Researcher: The target is a polymerase nucleotidyl transferase domain-containing protein from Alphaproteobacteria: MDRNTAIDRLKAHEAQLRAMGVVSLSLFGSTARGEQRPDSDVDVAAKLVDDGRIGLFEVAAIGEAVREALGVAVDMVTEPARKARLQHEIDRDRVCVF
The starting design is a 79-residue minibinder: MSKKMKKIVDYLLEIAQLIGGGYMQLYKVAKKAEKILKKGKNPLDFAMKETLKVAKKRNPDSLKEVKKIFKKMYKELGN

A model of the two together, with the target as the first chain:
């Protein structure tokens, strides 16, 4: 999926995603770099509210909403990432959606 | 959700954060584990086995850490 298409679709769902607890949303990986293959997953990094109400089920629901918004396979991670190497990749490639 | 199931779900979330994803896959593991528990059976072996499959695919370098989390889970929730 083209980077600008991914940005536009995710921005169109900003209100929904914020209501689900997303504080910010960024692209990273091959889509963010414009190097995606036709079958590439779209890599998405989300910062979520840190108030104790976001568990596994809520994160999974957010991931499905992102997948539905894009209409393609998504690989979603939460920030801050536990692995410093992954966080560095996110920060290096980051294209902020909102 | 029971206290036991809530703790299982929290451990699965910790693993998803550690391996950098797999939230939908681990959500599915949690839902099946809940069905096992509701039948009066112990879901821990099922949850561990399926979660290790997800972790092996996504982040095999983290398998030692994933297994440590399961040791804590078994110690807290065993039997």
């Amino acid at each position: 999926m083209d980077r600008n298409t991914a940005i536009d679709r995710l921005k169109a769902h900003e209100a929904q995603l914020r209501a689900m607890g997303v504080v910010s949303l960024s692209l990273f990986g091959s889509t963010a770099r414009g190097e995606q293959r036709p079958d590439s997953d779209v890599d998405v990094a989300a910062k979520l509210v840190d108030d104790g109400r976001i568990g596994l089920f809520e994160v999974a629901a957010i991931g499905e909403a992102v997948r539905e918004a894009l209409g393609v396979a998504v690989d979603m991670v939460t920030e801050p990432a536990r692995k410093a190497r992954l966080q560095h990749e996110i920060d290096r490639d980051r294209v902020c959606v909102f | 959700m029971s206290k036991k199931m809530k703790k299982i779900v929290d451990y699965l979330l910790e693993i998803a954060q550690l391996i950098g994803g797999g939230y939908m896959q681990l959500y599915k593991v949690a839902k099946k584990a809940e069905k096992i528990l509701k039948k009066g059976k112990n879901p821990l072996d099922f949850a561990m086995k399926e979660t290790l499959k997800v972790a092996k695919k996504r982040n095999p370098d983290s398998l030692k850490e994933v297994k440590k989390i399961f040791k804590k889970m078994y110690k807290e929730l065993g039997n």
Where do they meet?

Modeller: The binder's first two helices cover a helical, hydrophobic patch formed by target Leu56, Phe57, Val59 and Ala60. Nearby, the target offers Asp75 and Thr78 on a strand, and Arg82 and Lys83 on a loop. All structures and binding effects here are computed estimates, untested by experiment.

Researcher: Binder Tyr23, in helix 2, touches target Leu56, Val59 and Thr78, hydrogen-bonding to the last. How does Y23V affect the favourability of binding?

Modeller: It is predicted to go down. Valine touches target Val59 and Ala60 but loses Leu56 and Thr78, probably for lack of reach and a hydroxyl. Binder Leu26 also loses target Leu56.

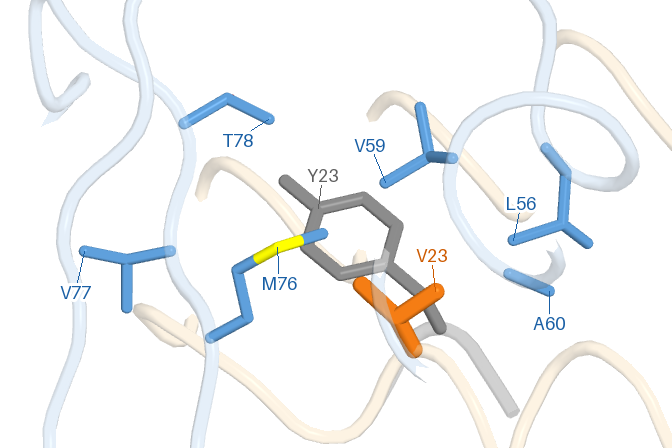
Y23V, with the old side chain gray, the new one orange, and target residues including Leu56, Val59 and Thr78 blue. In every panel, a dashed line is a polar contact in that particular model; the description keeps to bonds found in a majority of the models.

Researcher: Binder Leu12, in helix 1, rests against target Leu56. How does L12A alter recognition?

Modeller: Predicted recognition worsens greatly. Alanine hardly reaches that leucine, likely leaving a gap, and binder Ala30 loses target Phe57.

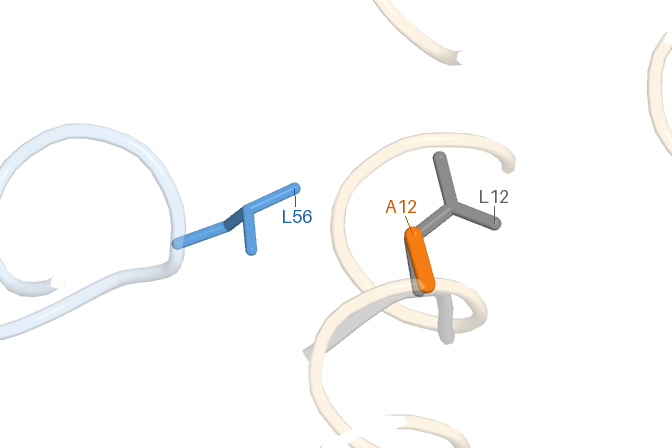
L12A beside target Leu56.

Researcher: Binder Glu14, in helix 1, only grazes target Arg82. True or false: E14L would outperform the running best.

Modeller: False, it is expected to underperform. Leucine also grazes the arginine, so contacts don't explain it. Losing a longer-range charge attraction might.

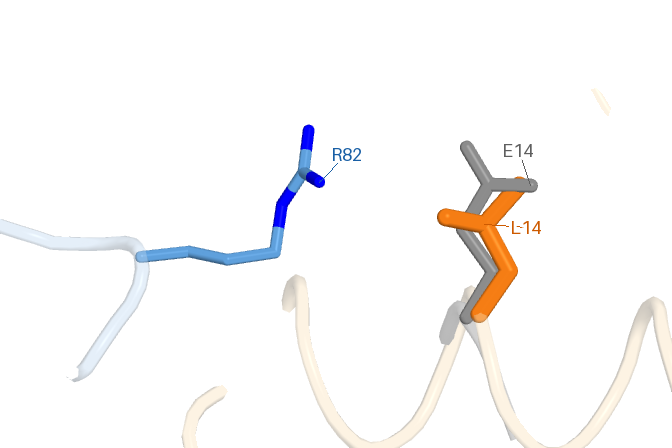
E14L beside target Arg82.

Researcher: Binder Leu18, also in helix 1, brushes target Arg82 and Lys83. Does L18I reduce affinity?

Modeller: No, it raises predicted affinity, and this variant becomes the running best. Isoleucine settles against target Arg82, perhaps because its earlier branch fits that side chain better.

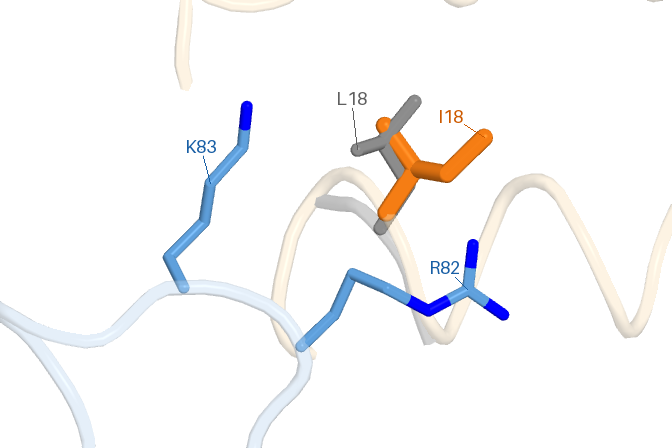
L18I beside target Arg82 and Lys83.

Researcher: Rate Y23K, which replaces the binder tyrosine contacting target Leu56, Val59 and Thr78.

Modeller: Very harmful, by prediction. The variant cannot be placed reliably on the target, so its contacts are unknown. Burying a charge against this largely nonpolar surface is plausibly costly.

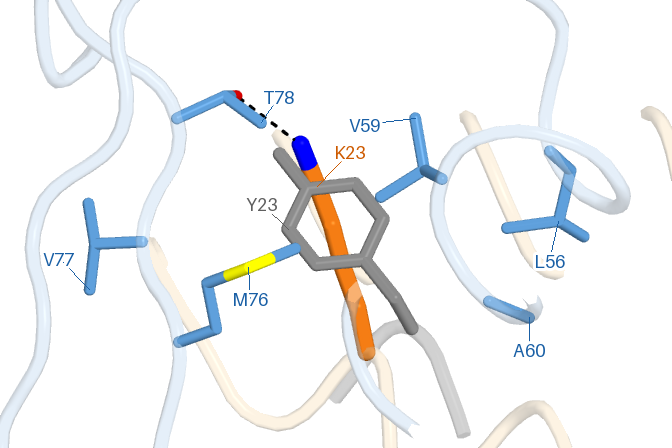
Y23K near target Leu56, Val59 and Thr78.

Researcher: Binder Met24, in helix 2, lies against target Ala60 and Glu64. What does M24K do to the favourability of binding?

Modeller: It is about unchanged in the model, so methionine stays. Lysine sits near the like charge of target Arg67, and binder Tyr23 loses target Leu56. Those contacts don't explain the tie.

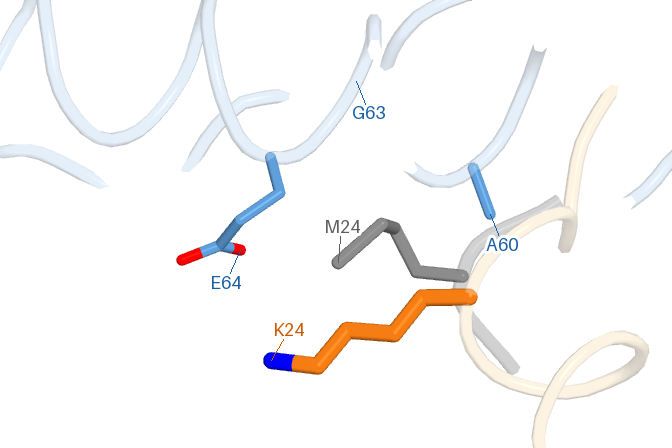
M24K near target Ala60, Gly63 and Glu64.

Researcher: Binder Val9, in helix 1, contacts target Leu56 and Phe57. How does V9N alter recognition?

Modeller: Modelled recognition worsens. Asparagine only skims target Leu56. Binder Met1 and Ala30 lose target Phe57, and binder Tyr23 loses target Leu56. The polar amide probably cannot reproduce valine's fit.

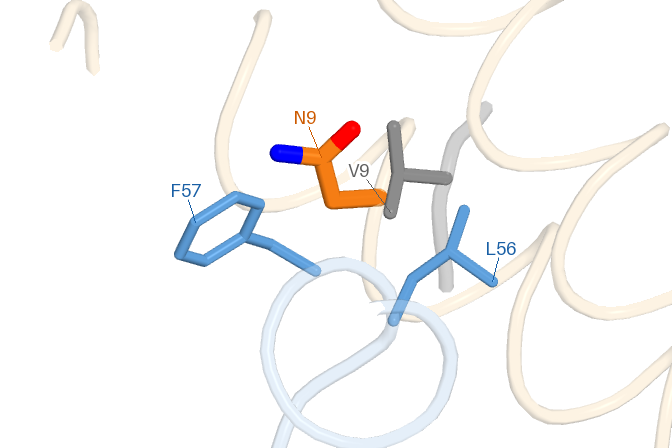
V9N beside target Leu56 and Phe57.

Researcher: Binder Asn59, in a loop, has no lasting target contact. True or false: N59D would outperform the running best.

Modeller: True, it is predicted to, and the mutation is kept alongside L18I. Aspartate scarcely touches target Lys83, but binder Ser62 gains a hydrogen bond to that lysine, while binder Met24 loses target Glu64. The added negative charge may help position the lysine.

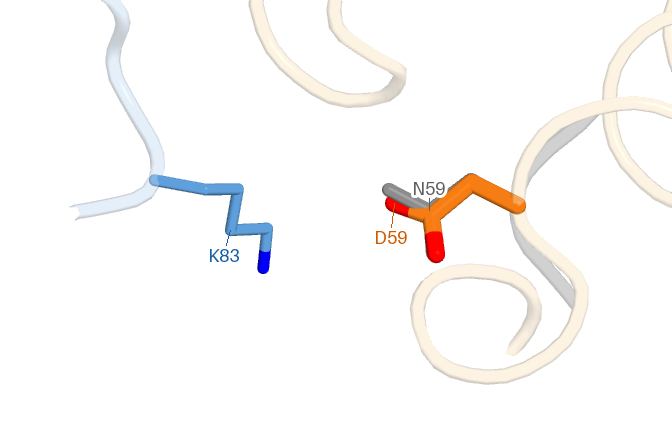
N59D near target Lys83.

Researcher: Back to binder Tyr23, against target Leu56, Val59 and Thr78. Does Y23I reduce affinity?

Modeller: Yes, computed affinity falls. Isoleucine touches target Val59, Ala60 and Met76, and binder Met24 loses target Gly63. The new packing apparently cannot replace the ring and its hydrogen bond.

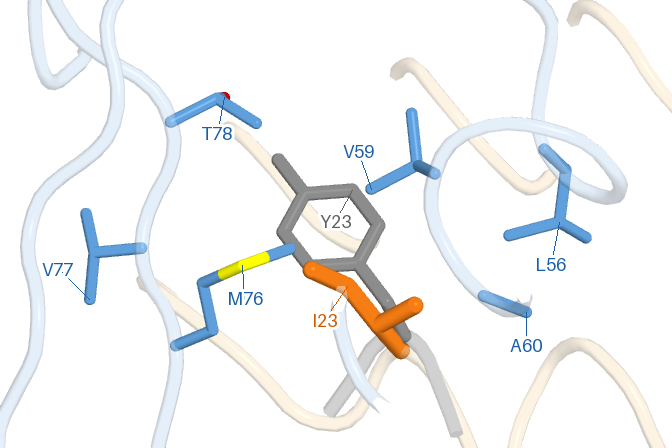
Y23I near target Val59, Ala60, Met76 and Thr78.

Researcher: Rate Y23V on the present running best, where the tyrosine has those same partners.

Modeller: Very harmful, the prediction says, more so than on the starting design. Valine again reaches only target Val59 and Ala60, and binder Met24 loses target Gly63. The contacts don't clearly explain the larger penalty.

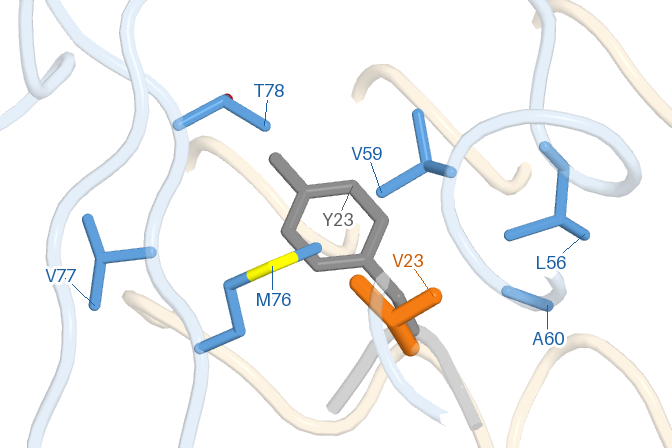
Y23V near target Leu56, Val59, Ala60 and Thr78.

Researcher: Binder Leu13, in helix 1, sits against target Gly55 and Leu56. How does L13F affect the favourability of binding?

Modeller: It is predicted to go up, so L13F joins the running best. Phenylalanine keeps both contacts and adds target Ile54 and Val59, suggesting that the ring fills available space. Binder Gln17 takes over from Ile18 in packing against target Arg82, and binder Met24 regains target Glu64.

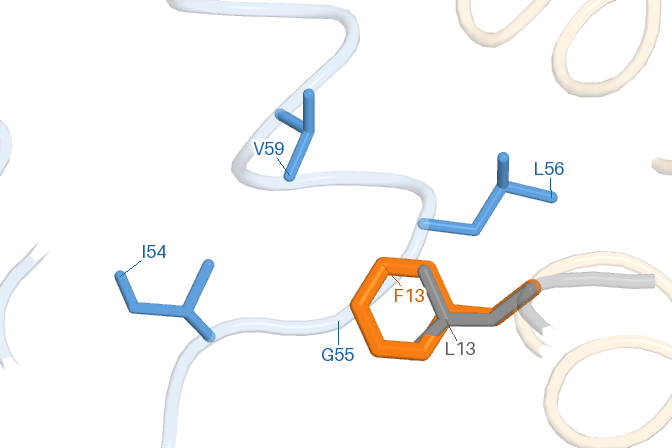
L13F beside target Ile54, Gly55, Leu56 and Val59.

Researcher: Binder Leu26, in helix 2, touches target Leu56. How does L26R alter recognition?

Modeller: It worsens sharply in the model. Arginine still touches that leucine, and binder Gln17 gains a hydrogen bond to target Arg82, but binder Met24 loses target Gly63 and Glu64. The likely cost is stripping water from a charge in hydrophobic surroundings.

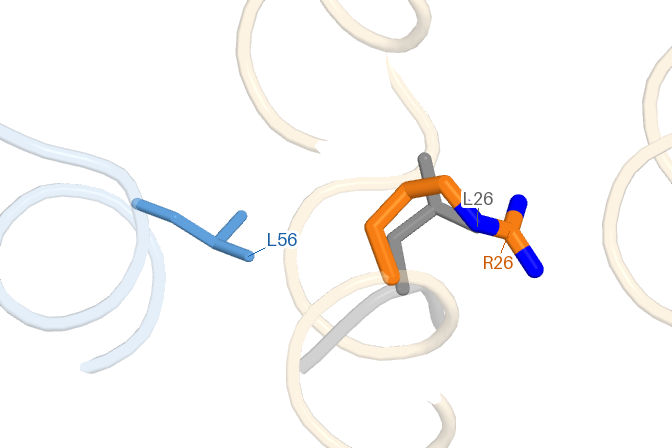
L26R beside target Leu56.

Researcher: Binder Phe13 now covers target Ile54, Gly55, Leu56 and Val59. True or false: F13W would outperform the running best.

Modeller: False, it is expected to fall far short. Tryptophan keeps the same partners, and binder Tyr23 gains target Val77. However, binder Glu65 loses its salt bridge to target Lys83, and binder Met24 loses target Gly63. The larger ring may shift how the binder sits.

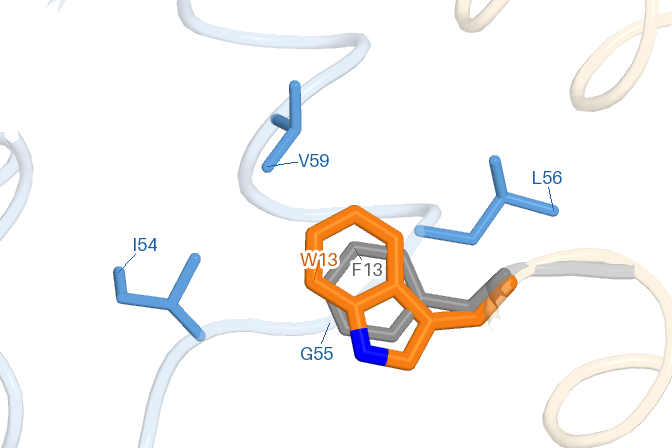
F13W beside target Ile54, Gly55, Leu56 and Val59.

Researcher: Binder Leu12 still rests on target Leu56. Does L12K reduce affinity?

Modeller: Yes, predicted affinity drops steeply. Lysine hardly touches that leucine, and binder Phe13 loses target Ile54 and Val59. Target Arg82 trades its salt bridge with binder Glu14 for a hydrogen bond with binder Gln17 and packing with Ile18. As with alanine, the missing hydrophobic packing probably matters most.

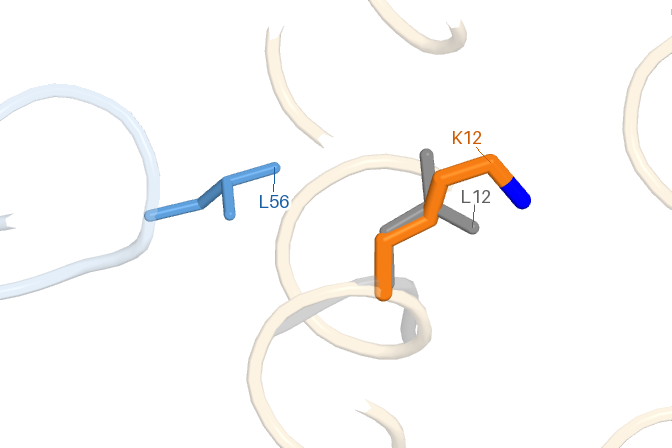
L12K beside target Leu56.

Researcher: Rate V9L, at the binder valine touching target Leu56 and Phe57.

Modeller: Harmful, going by the prediction. Leucine only grazes target Leu56, binder Phe13 loses target Ile54, and binder Ala30 loses target Phe57. Since leucine and asparagine both fall short, valine's compact shape seems to matter beyond its hydrophobicity.

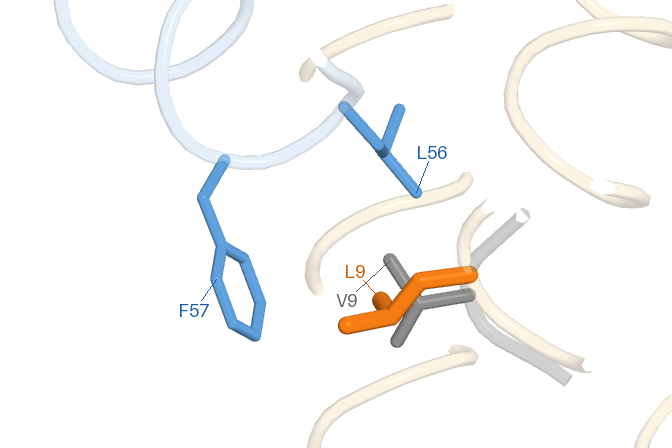
V9L beside target Leu56 and Phe57.

Researcher: Binder Met24 now lies along target Gly63, Glu64 and Arg67. How does M24E affect the favourability of binding?

Modeller: It is predicted to be roughly unaffected, so methionine stays. Glutamate approaches the like charge of target Glu64. With both charges on the target nearby, attraction may offset repulsion for either glutamate or lysine.

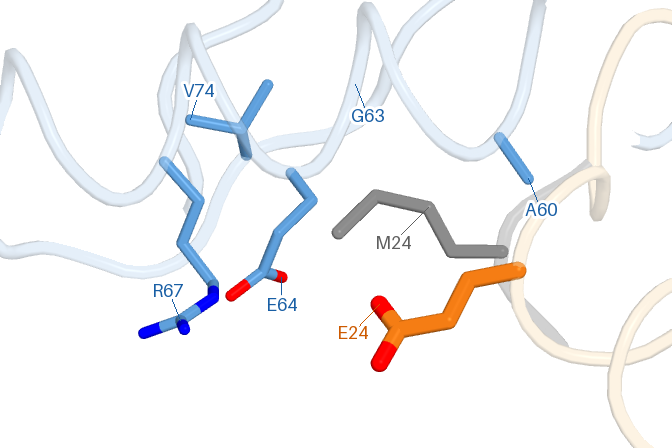
M24E near target Gly63, Glu64 and Arg67.

Researcher: Which design is best overall?

Modeller: The variant carrying L13F, L18I and N59D, predicted to bind far better than the start: MSKKMKKIVDYLFEIAQIIGGGYMQLYKVAKKAEKILKKGKNPLDFAMKETLKVAKKRDPDSLKEVKKIFKKMYKELGN

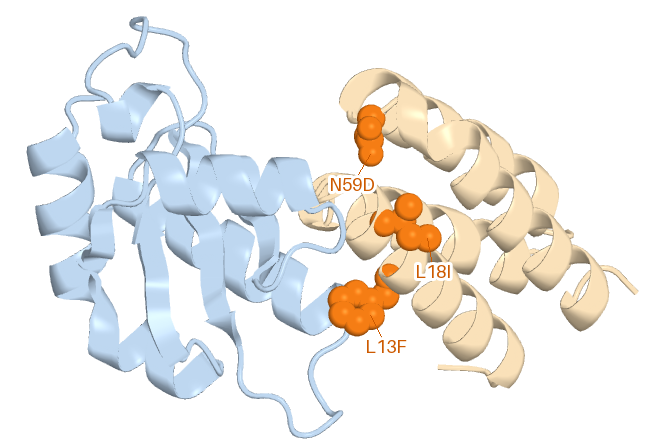
The final complex, with the target pale blue, the binder pale orange, and side chains changed by L13F, L18I and N59D as orange spheres.

Researcher: What does this target want from a binder?

Modeller: The predictions favour closely fitted hydrophobic side chains around target Leu56 and Phe57. On the binder, that means compact Val9, leucines at 12 and 26, and phenylalanine at 13. Binder Tyr23 combines ring packing with a hydrogen bond to target Thr78. Binder Tyr27 and Ala30 also cover target Phe57, though no variant probes them.

Around that core, they favour acidic residues near the target's basic loop. Binder Glu14 pairs with target Arg82, while binder Glu65 and Ser62 engage target Lys83, with binder Asp59 nearby. Binder Arg58 pairs with target Asp75. Isoleucine is preferred to leucine at binder position 18, although its packing does not persist, and position 24 tolerates either charge.

They disfavour positive charges at binder positions 12, 23 and 26, smaller side chains at 12 or 23, leucine or asparagine at 9, leucine at 14, and tryptophan at 13.